How does a small helical protein hold on to a surface that mixes oily side chains with charged ones? It has to cover the former without leaving the latter short of water or a partner. That is the problem posed by this site on a STAS/SEC14 domain-containing protein from Verrucomicrobiaceae. All structures and binding effects here come from computation, not measurement.

The target: MSATLLDAADGIVTITINGRLSPEDLAAAHASAGAYLREWAGGSLLIHGEHFQGWTREGDWADLAFQTANDDLIRKMAIVGDTRWQDLVVIFTAKRMRPFPIEYFPIGQTDEALAWLKS

The starting 69-residue minibinder: MSLKKLKKAYKANEEFENSVNEMTIEEAEKELGFDEGDEDLRIAFKRLKALAKLQTKKLKKKIKKKLKQ

The two are predicted to dock like this:
């Protein structure tokens, strides 16, 4: 699966992205994350994108069911990934338009990402 | 959030959404420095447009709710 929920603890839901991301796999991981966000009445996201290889061409990339339901429950989102993808991920997430901060951290800076999420 | 701040955010979001919707993918490739036919940019840009529209809609709804209080 190109997106998997790895962990949900201490107010942080952790998702890992592997290979070429599909909208179906992203939607499924997001639905799982949304359940925790609703249960906690808010929380943060850590996205492990170290192995991200772009997006599939297929599927509905404009499906925003998760964002519609959960954006107001998100405190912060940290993304850890290869700097080669940073510009495209910033576009994809619409970082400048979101009601919560999104920050991108290079590979190897997971501890910095976690510290920022907890700040 | 105060009504004044909500209206400012809504206006800024609406202007950004309009700018994004008026921009072709070819213009985005040129302005953002991506190669012609980059499918990852195409998908990212499609998602950006959808999220901008959603955020504008959400801000309008929050303003309407605030006016009723």
């Amino acid at each position: 699966m190109s997106a998997t929920l790895l962990d949900a603890a201490d107010g942080i839901v952790t998702i890992t992205i592997n290979g070429r991301l599909s909208p179906e796999d992203l939607a499924a991981a997001h639905a799982s994350a949304g359940a925790y966000l609703r249960e906690w009445a808010g929380g943060s996201l850590l996205i492990h994108g170290e192995h991200f290889q772009g997006w599939t061409r297929e599927g509905d990339w404009a499906d925003l069911a998760f964002q519609t339901a959960n954006d107001d429950l998100i405190r912060k989102m940290a993304i850890v990934g290869d700097t080669r993808w940073q510009d495209l991920v910033v576009i994809f997430t619409a970082k400048r338009m979101r009601p919560f901060p999104i920050e991108y951290f290079p590979i190897g800076q997971t501890d910095e990402a976690l510290a920022w999420l907890k700040s | 959030m105060s009504l004044k701040k909500l209206k400012k955010a809504y206006k800024a979001n609406e202007e950004f959404e309009n700018s994004v919707n008026e921009m072709t993918i070819e213009e985005a490739e040129k302005e953002l420095g991506f190669d012609e036919g980059d499918e990852d940019l195409r998908i990212a840009f499609k998602r950006l447009k959808a999220l901008a529209k959603l955020q504008t809609k959400k801000l309008k709804k929050k303003i309407k709710k605030k006016l009723k209080q």

Labels such as W55 always mean target residues, while binder residues go by position. The binder makes most of its contacts through its third helix. Each variant is compared with the working design, the best so far.

## Positions 47 and 51

The R at 47 hydrogen-bonds to the backbone of W61 and D63, and the L at 51 nestles among L64, Q67, T93, A94 and R98. Is predicted binding lower or higher after R to Y at position 47 and L to M at position 51? Much lower. The Y swaps those bonds for one to Q67, and the M loses T93. Either ring bulk or a poorer fit at 51 could be responsible.

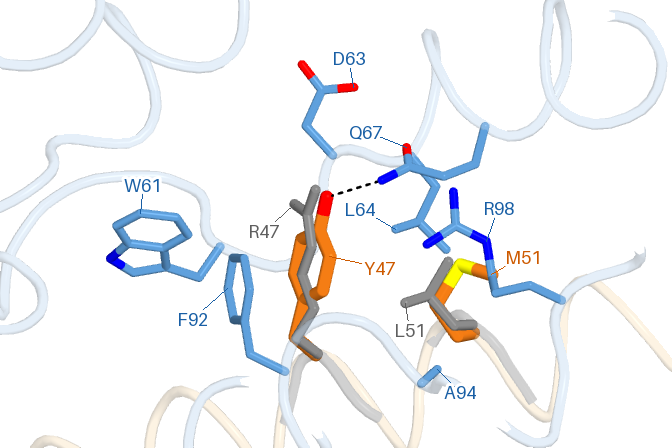
R to Y at 47 and L to M at 51 near W61, L64 and Q67, with old side chains gray, new ones orange and target residues blue. Each close-up shows one of several predicted models, with close polar atoms joined by dashes; a bond that most other predictions lack is treated as absent in the text.

## Positions 55 and 58

The Q at 55 touches M97, and the K at 58 bonds to the backbone of Q67 and T68. Do Q to R at position 55 and K to Q at position 58 enhance modelled binding? Yes, and both are kept. The longer R reaches P99 as well as M97, while the new Q hydrogen-bonds to D71. Either could explain the gain.

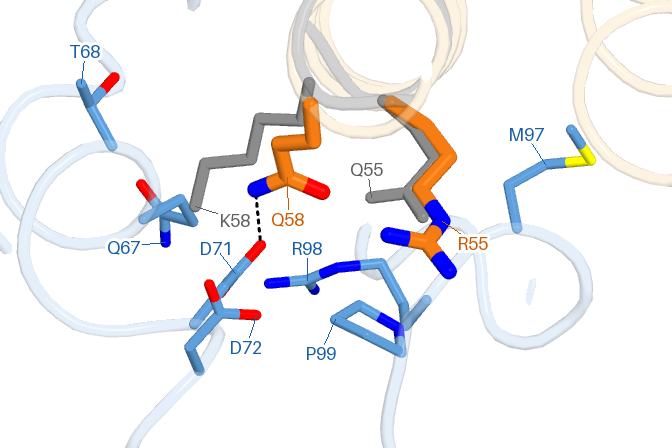
Q to R at 55 and K to Q at 58, with D71, M97 and P99.

## Positions 18 and 50

Position 18 has no steady target contact, while 50 touches A62 and L64. Are N to K at position 18 and A to L at position 50 predicted to make the binder stickier? Yes, and both carry forward. The K makes no steady contact, and the L touches only A62. It may bury more oily surface, but the contacts offer no clear explanation.

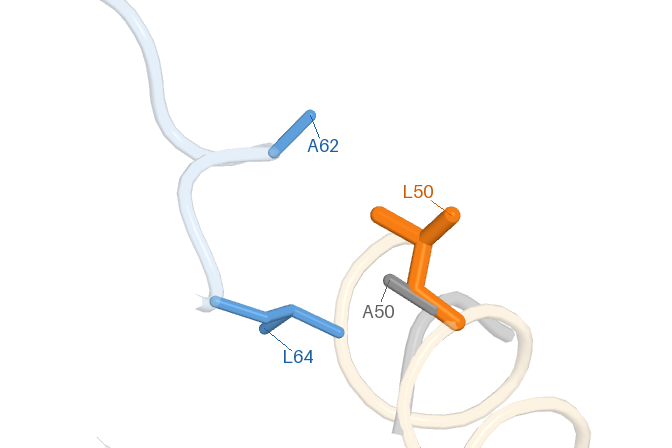
A to L at 50, beside A62 and L64.

## Positions 48, 52 and 54

These three rest against I91 and A94, M97, and L64 and Q67, respectively. Are L to M at position 48, A to K at position 52 and L to S at position 54 worth keeping? No, predicted binding declines sharply. The first two keep their partners, but the small, polar S only grazes the target, and 55 loses M97. Lost hydrophobic cover is a plausible cause.

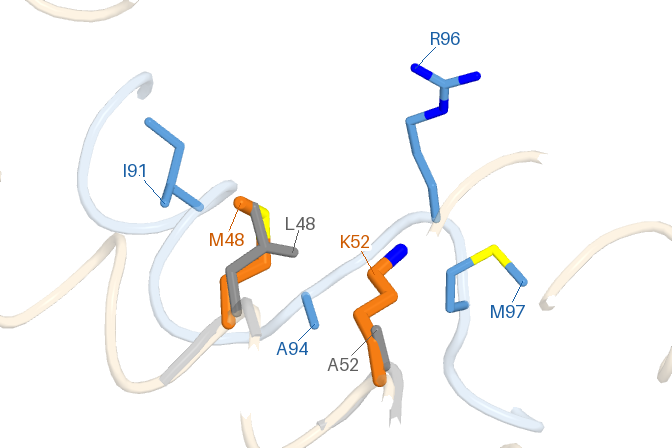
L to M at 48 and A to K at 52, near I91, A94 and M97.

## Positions 7 and 47

Position 7 lies off the interface, while 47 bonds to W61 and D63 and touches F92. Do K to E at position 7 and R to Q at position 47 give a stronger or weaker predicted binder? Neither, so the working design stands. The Q keeps only F92, which suggests that the backbone bonds are dispensable.

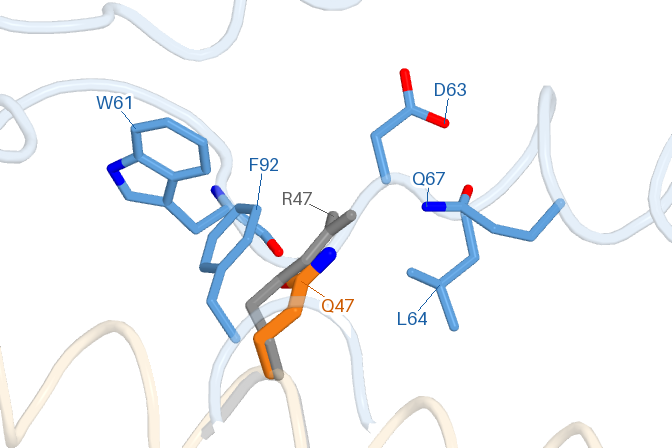
R to Q at 47, with W61, D63 and F92.

## Positions 32, 44 and 55

Position 32 grazes I91, 44 sits against I91 and F92, and 55 spans M97 and P99. With L to F at position 32, A to E at position 44 and R to M at position 55, which way would predicted binding move? Far downward. No reliable binding pose emerges, so the new contacts are unknown. Forcing a charge into the oily spot at 44 is one likely culprit.

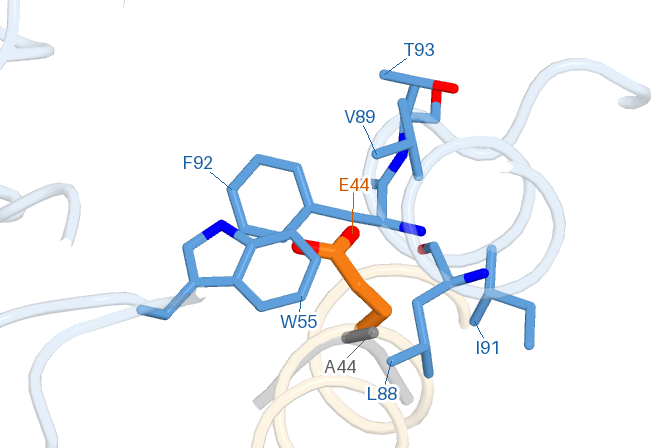
A to E at 44, laid onto the earlier pose near W55, I91 and F92.

## Positions 46 and 48

Position 46 brushes A62, and 48 covers I91 and A94. Is computed binding lower or higher after K to R at position 46 and L to D at position 48? Lower. Both keep their neighbours, though 55 loses M97. The D probably pays for shedding water against a nonpolar surface with no compensating charge.

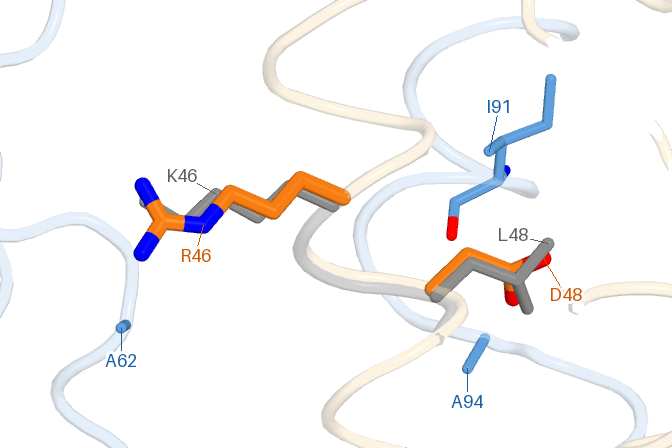
K to R at 46 and L to D at 48, with A62, I91 and A94.

## Positions 14, 46 and 47

Position 14 has no steady contact, 46 brushes A62, and 47 still bonds to W61 and D63. Is predicted binding enhanced by E to K at position 14, K to E at position 46 and R to Q at position 47? Yes, and all three are adopted. Only the Q holds a steady contact, with F92. Since it appeared in a neutral variant earlier, the charge reversals may be helping, though contacts do not show how.

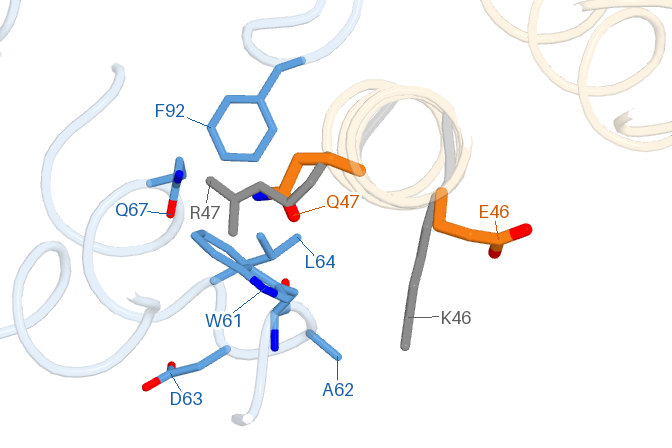
K to E at 46 and R to Q at 47, near A62, D63 and F92.

## Positions 13 and 39

These lean on M97 and R57, respectively. Are N to G at position 13 and E to Q at position 39 expected to make the binder stickier? No, it is about the same, and neither is kept. Both contacts fade, while 16 gains R96 and 52 gains M97, perhaps offsetting the loss.

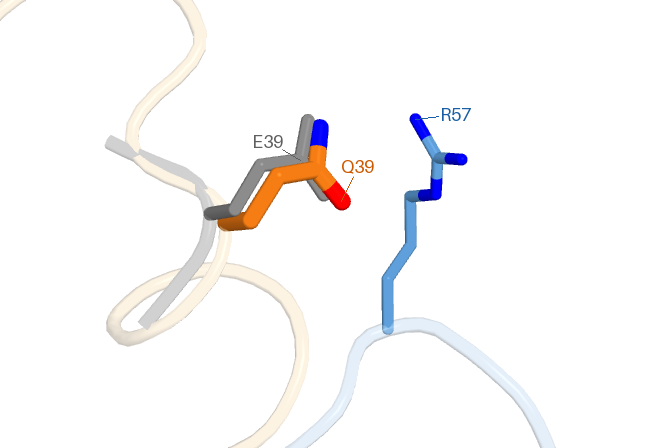
E to Q at 39, beside R57.

## Positions 51 and 58

The L at 51 fills its niche between L64 and A94, and 58 bonds to D71. Would L to S at position 51 and Q to I at position 58 be worth adopting? No, modelled binding declines. The S bonds to Q67 but gives up the packing, and the I finds no steady partner. One hydrogen bond seems a poor exchange for a well-buried L.

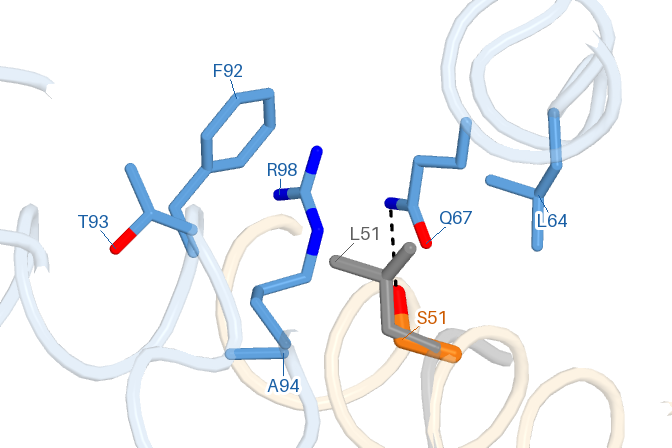
L to S at 51, among L64, Q67, T93 and A94.

## Positions 40, 51, 55 and 62

The D at 40 forms a salt bridge with R20, bonds to the W55 backbone and touches W85. Position 51 fills its niche, 55 spans M97 and P99, and 62 pairs with D72. Is the predicted binder stronger or weaker with D to E at position 40, L to F at position 51, R to F at position 55 and K to R at position 62? Much weaker. The pose shifts: the E pairs with R84, both rings meet L64 and F92, and the D72 bridge disappears. The larger side chains may not fit the original arrangement.

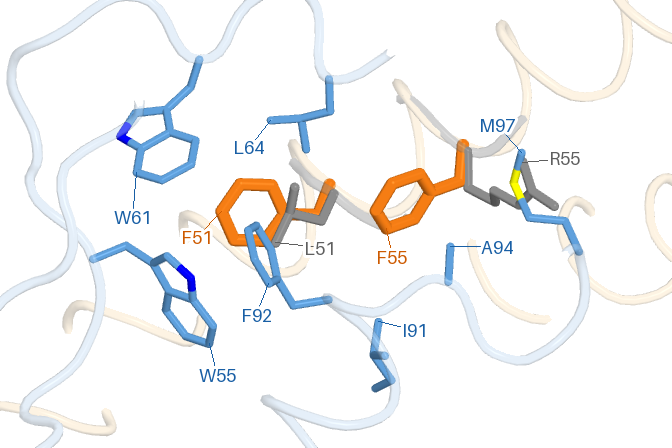
L to F at 51 and R to F at 55 near L64 and F92, with the old binder laid onto the new pose.

## Positions 40 and 58

These hold R20 and D71, respectively. Where would computed binding go with D to E at position 40 and Q to K at position 58? Steeply downward. The pose shifts again, with the E pairing with R84 and the K with D60. The starting design has K at 58 in the original pose, so suspicion falls on the extra length at 40.

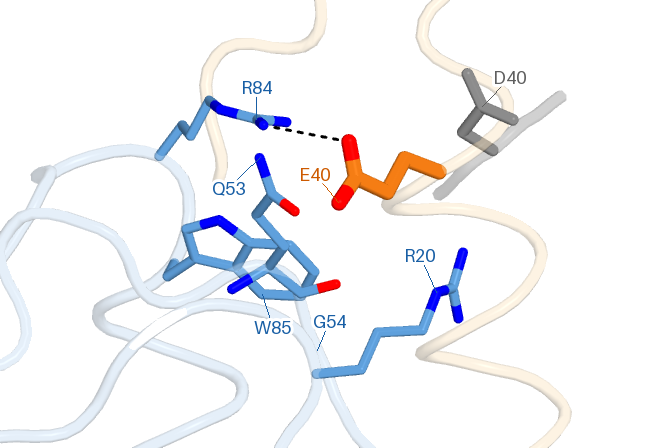
D to E at 40 near R20, R84 and W85, with the old binder laid onto the new pose.

## Positions 7, 9, 28 and 56

None of these steadily touches the target. Is predicted binding lower or higher after K to E at position 7, A to E at position 9, A to L at position 28 and T to V at position 56? Higher, and all four stay. They still make no steady contact, but 16 gains R96, 52 gains M97, and 55 bonds to the M97 backbone. The effect is presumably indirect, perhaps through how the helices settle.

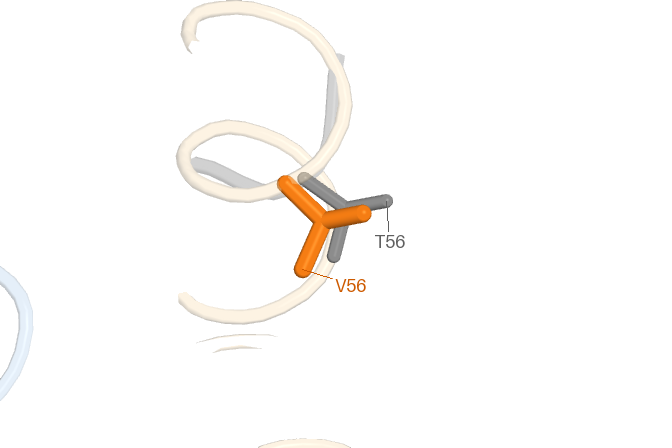
T to V at 56, with no target residue close enough to draw.

## Positions 34, 40, 45 and 55

Position 34 touches L88, 40 holds R20 and W55, 45 grazes I91, and 55 grips M97 and P99. Do F to Y at position 34, D to L at position 40, F to L at position 45 and R to F at position 55 enhance predicted binding? No, it is greatly diminished. Contacts at 34 and 45 persist, but 40 and 55 keep only packing interactions. Losing their salt bridge and backbone bonds probably matters.

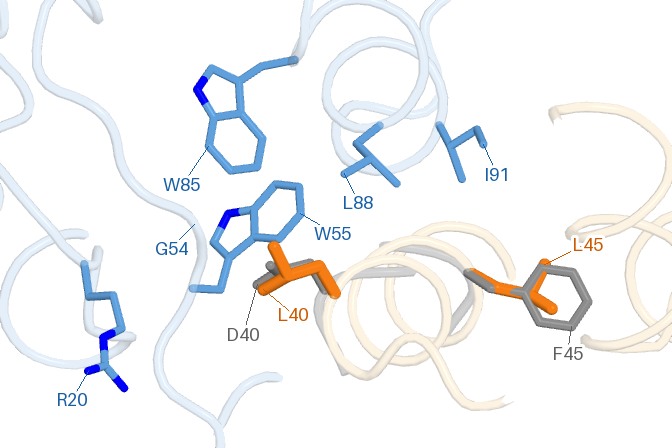
D to L at 40 and F to L at 45, with R20, W55, W85 and I91.

## Positions 17 and 58

Position 17 brushes M97, and 58 bonds to D71. Are E to D at position 17 and Q to E at position 58 likely to make the modelled binder stickier? No, it is essentially unchanged, and neither is adopted. The D still brushes M97, while the E leaves D71 and only grazes T68. The D71 bond appears to contribute little.

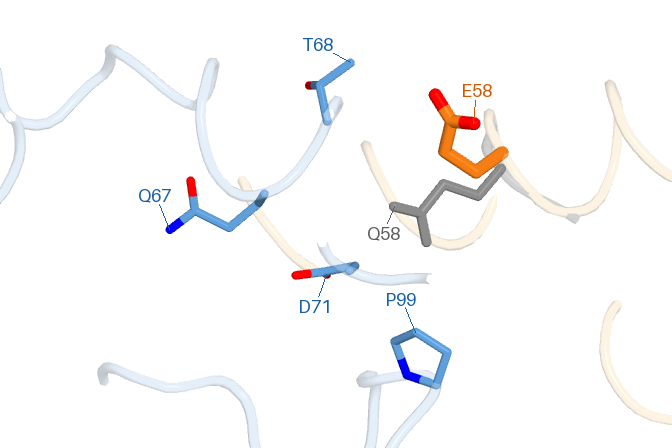
Q to E at 58, near T68 and D71.

## Positions 39 and 55

Position 39 leans on R57, and 55 bonds to M97 while reaching P99. Are E to P at position 39 and R to K at position 55 worth keeping? No, predicted binding declines. The P retains R57 and the K retains the M97 bond, but the P99 contact and the bond from 58 to D71 vanish. The K may lack the necessary reach, though P could also disturb the helix.

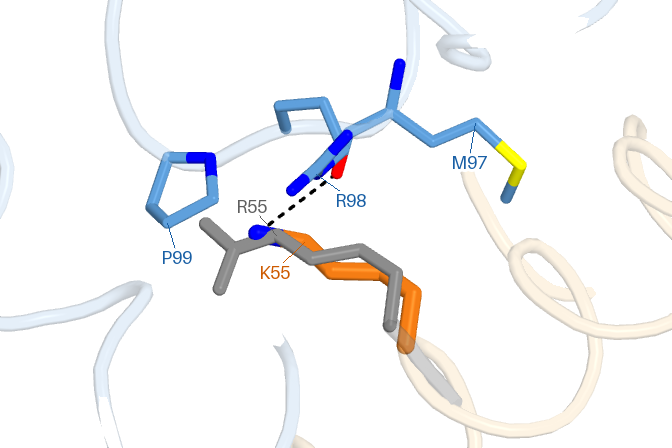
R to K at 55, with M97, R98 and P99.

## Positions 52 and 55

Both touch M97, and 55 also bonds to its backbone and reaches P99. Do A to V at position 52 and R to K at position 55 give a stronger or weaker predicted binder? Weaker. Both still touch M97, but the backbone bond, P99 and D71 are lost. Two declines with K suggest that positive charge alone cannot replace the longer, broader R.

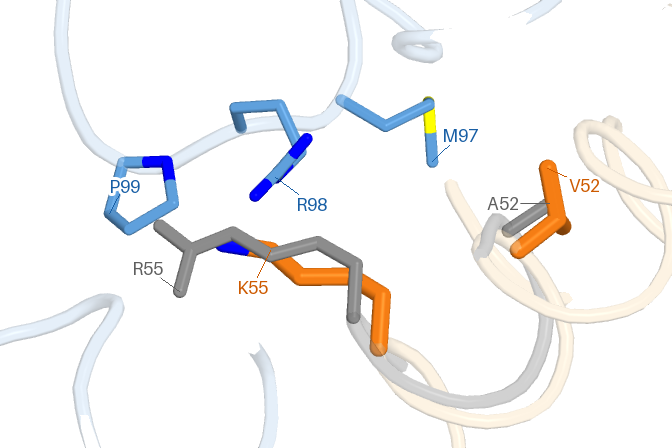
A to V at 52 and R to K at 55, near M97 and P99.

## What the target wants

The best design overall has E at 7, 9 and 46, K at 14 and 18, L at 28 and 50, Q at 47 and 58, R at 55 and V at 56. It is predicted to bind far better than the start, with a confidently modelled interface.

Its sequence: MSLKKLEKEYKANKEFEKSVNEMTIEELEKELGFDEGDEDLRIAFEQLKLLAKLRVKQLKKKIKKKLKQ

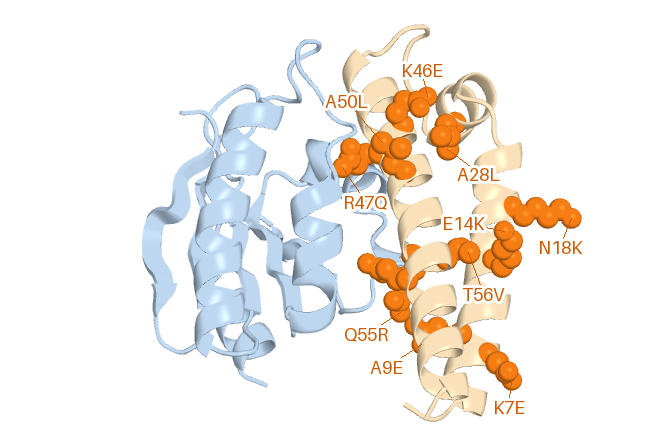
The final complex, with the target pale blue, the binder pale orange and the changed side chains as orange spheres.

Because the changes came in groups, the lessons about single positions are inferences. The predictions favor a third helix with a hydrophobic middle: a small A at 44 against W55, I91 and F92, and L at 48, 51 and 54 covering I91, A94 and L64. On either side, they favor a short D at 40 for R20 and the W55 backbone, and a long R at 55 for M97 and P99. Position 47 accepts R or Q, and 58 accepts Q or E, while the K at 62 keeps its salt bridge with D72.

They argue against charge at 44 or 48, small polar residues at 51 or 54, aromatic rings at 47, 51 or 55, and even the conservative-looking D to E at 40 and R to K at 55.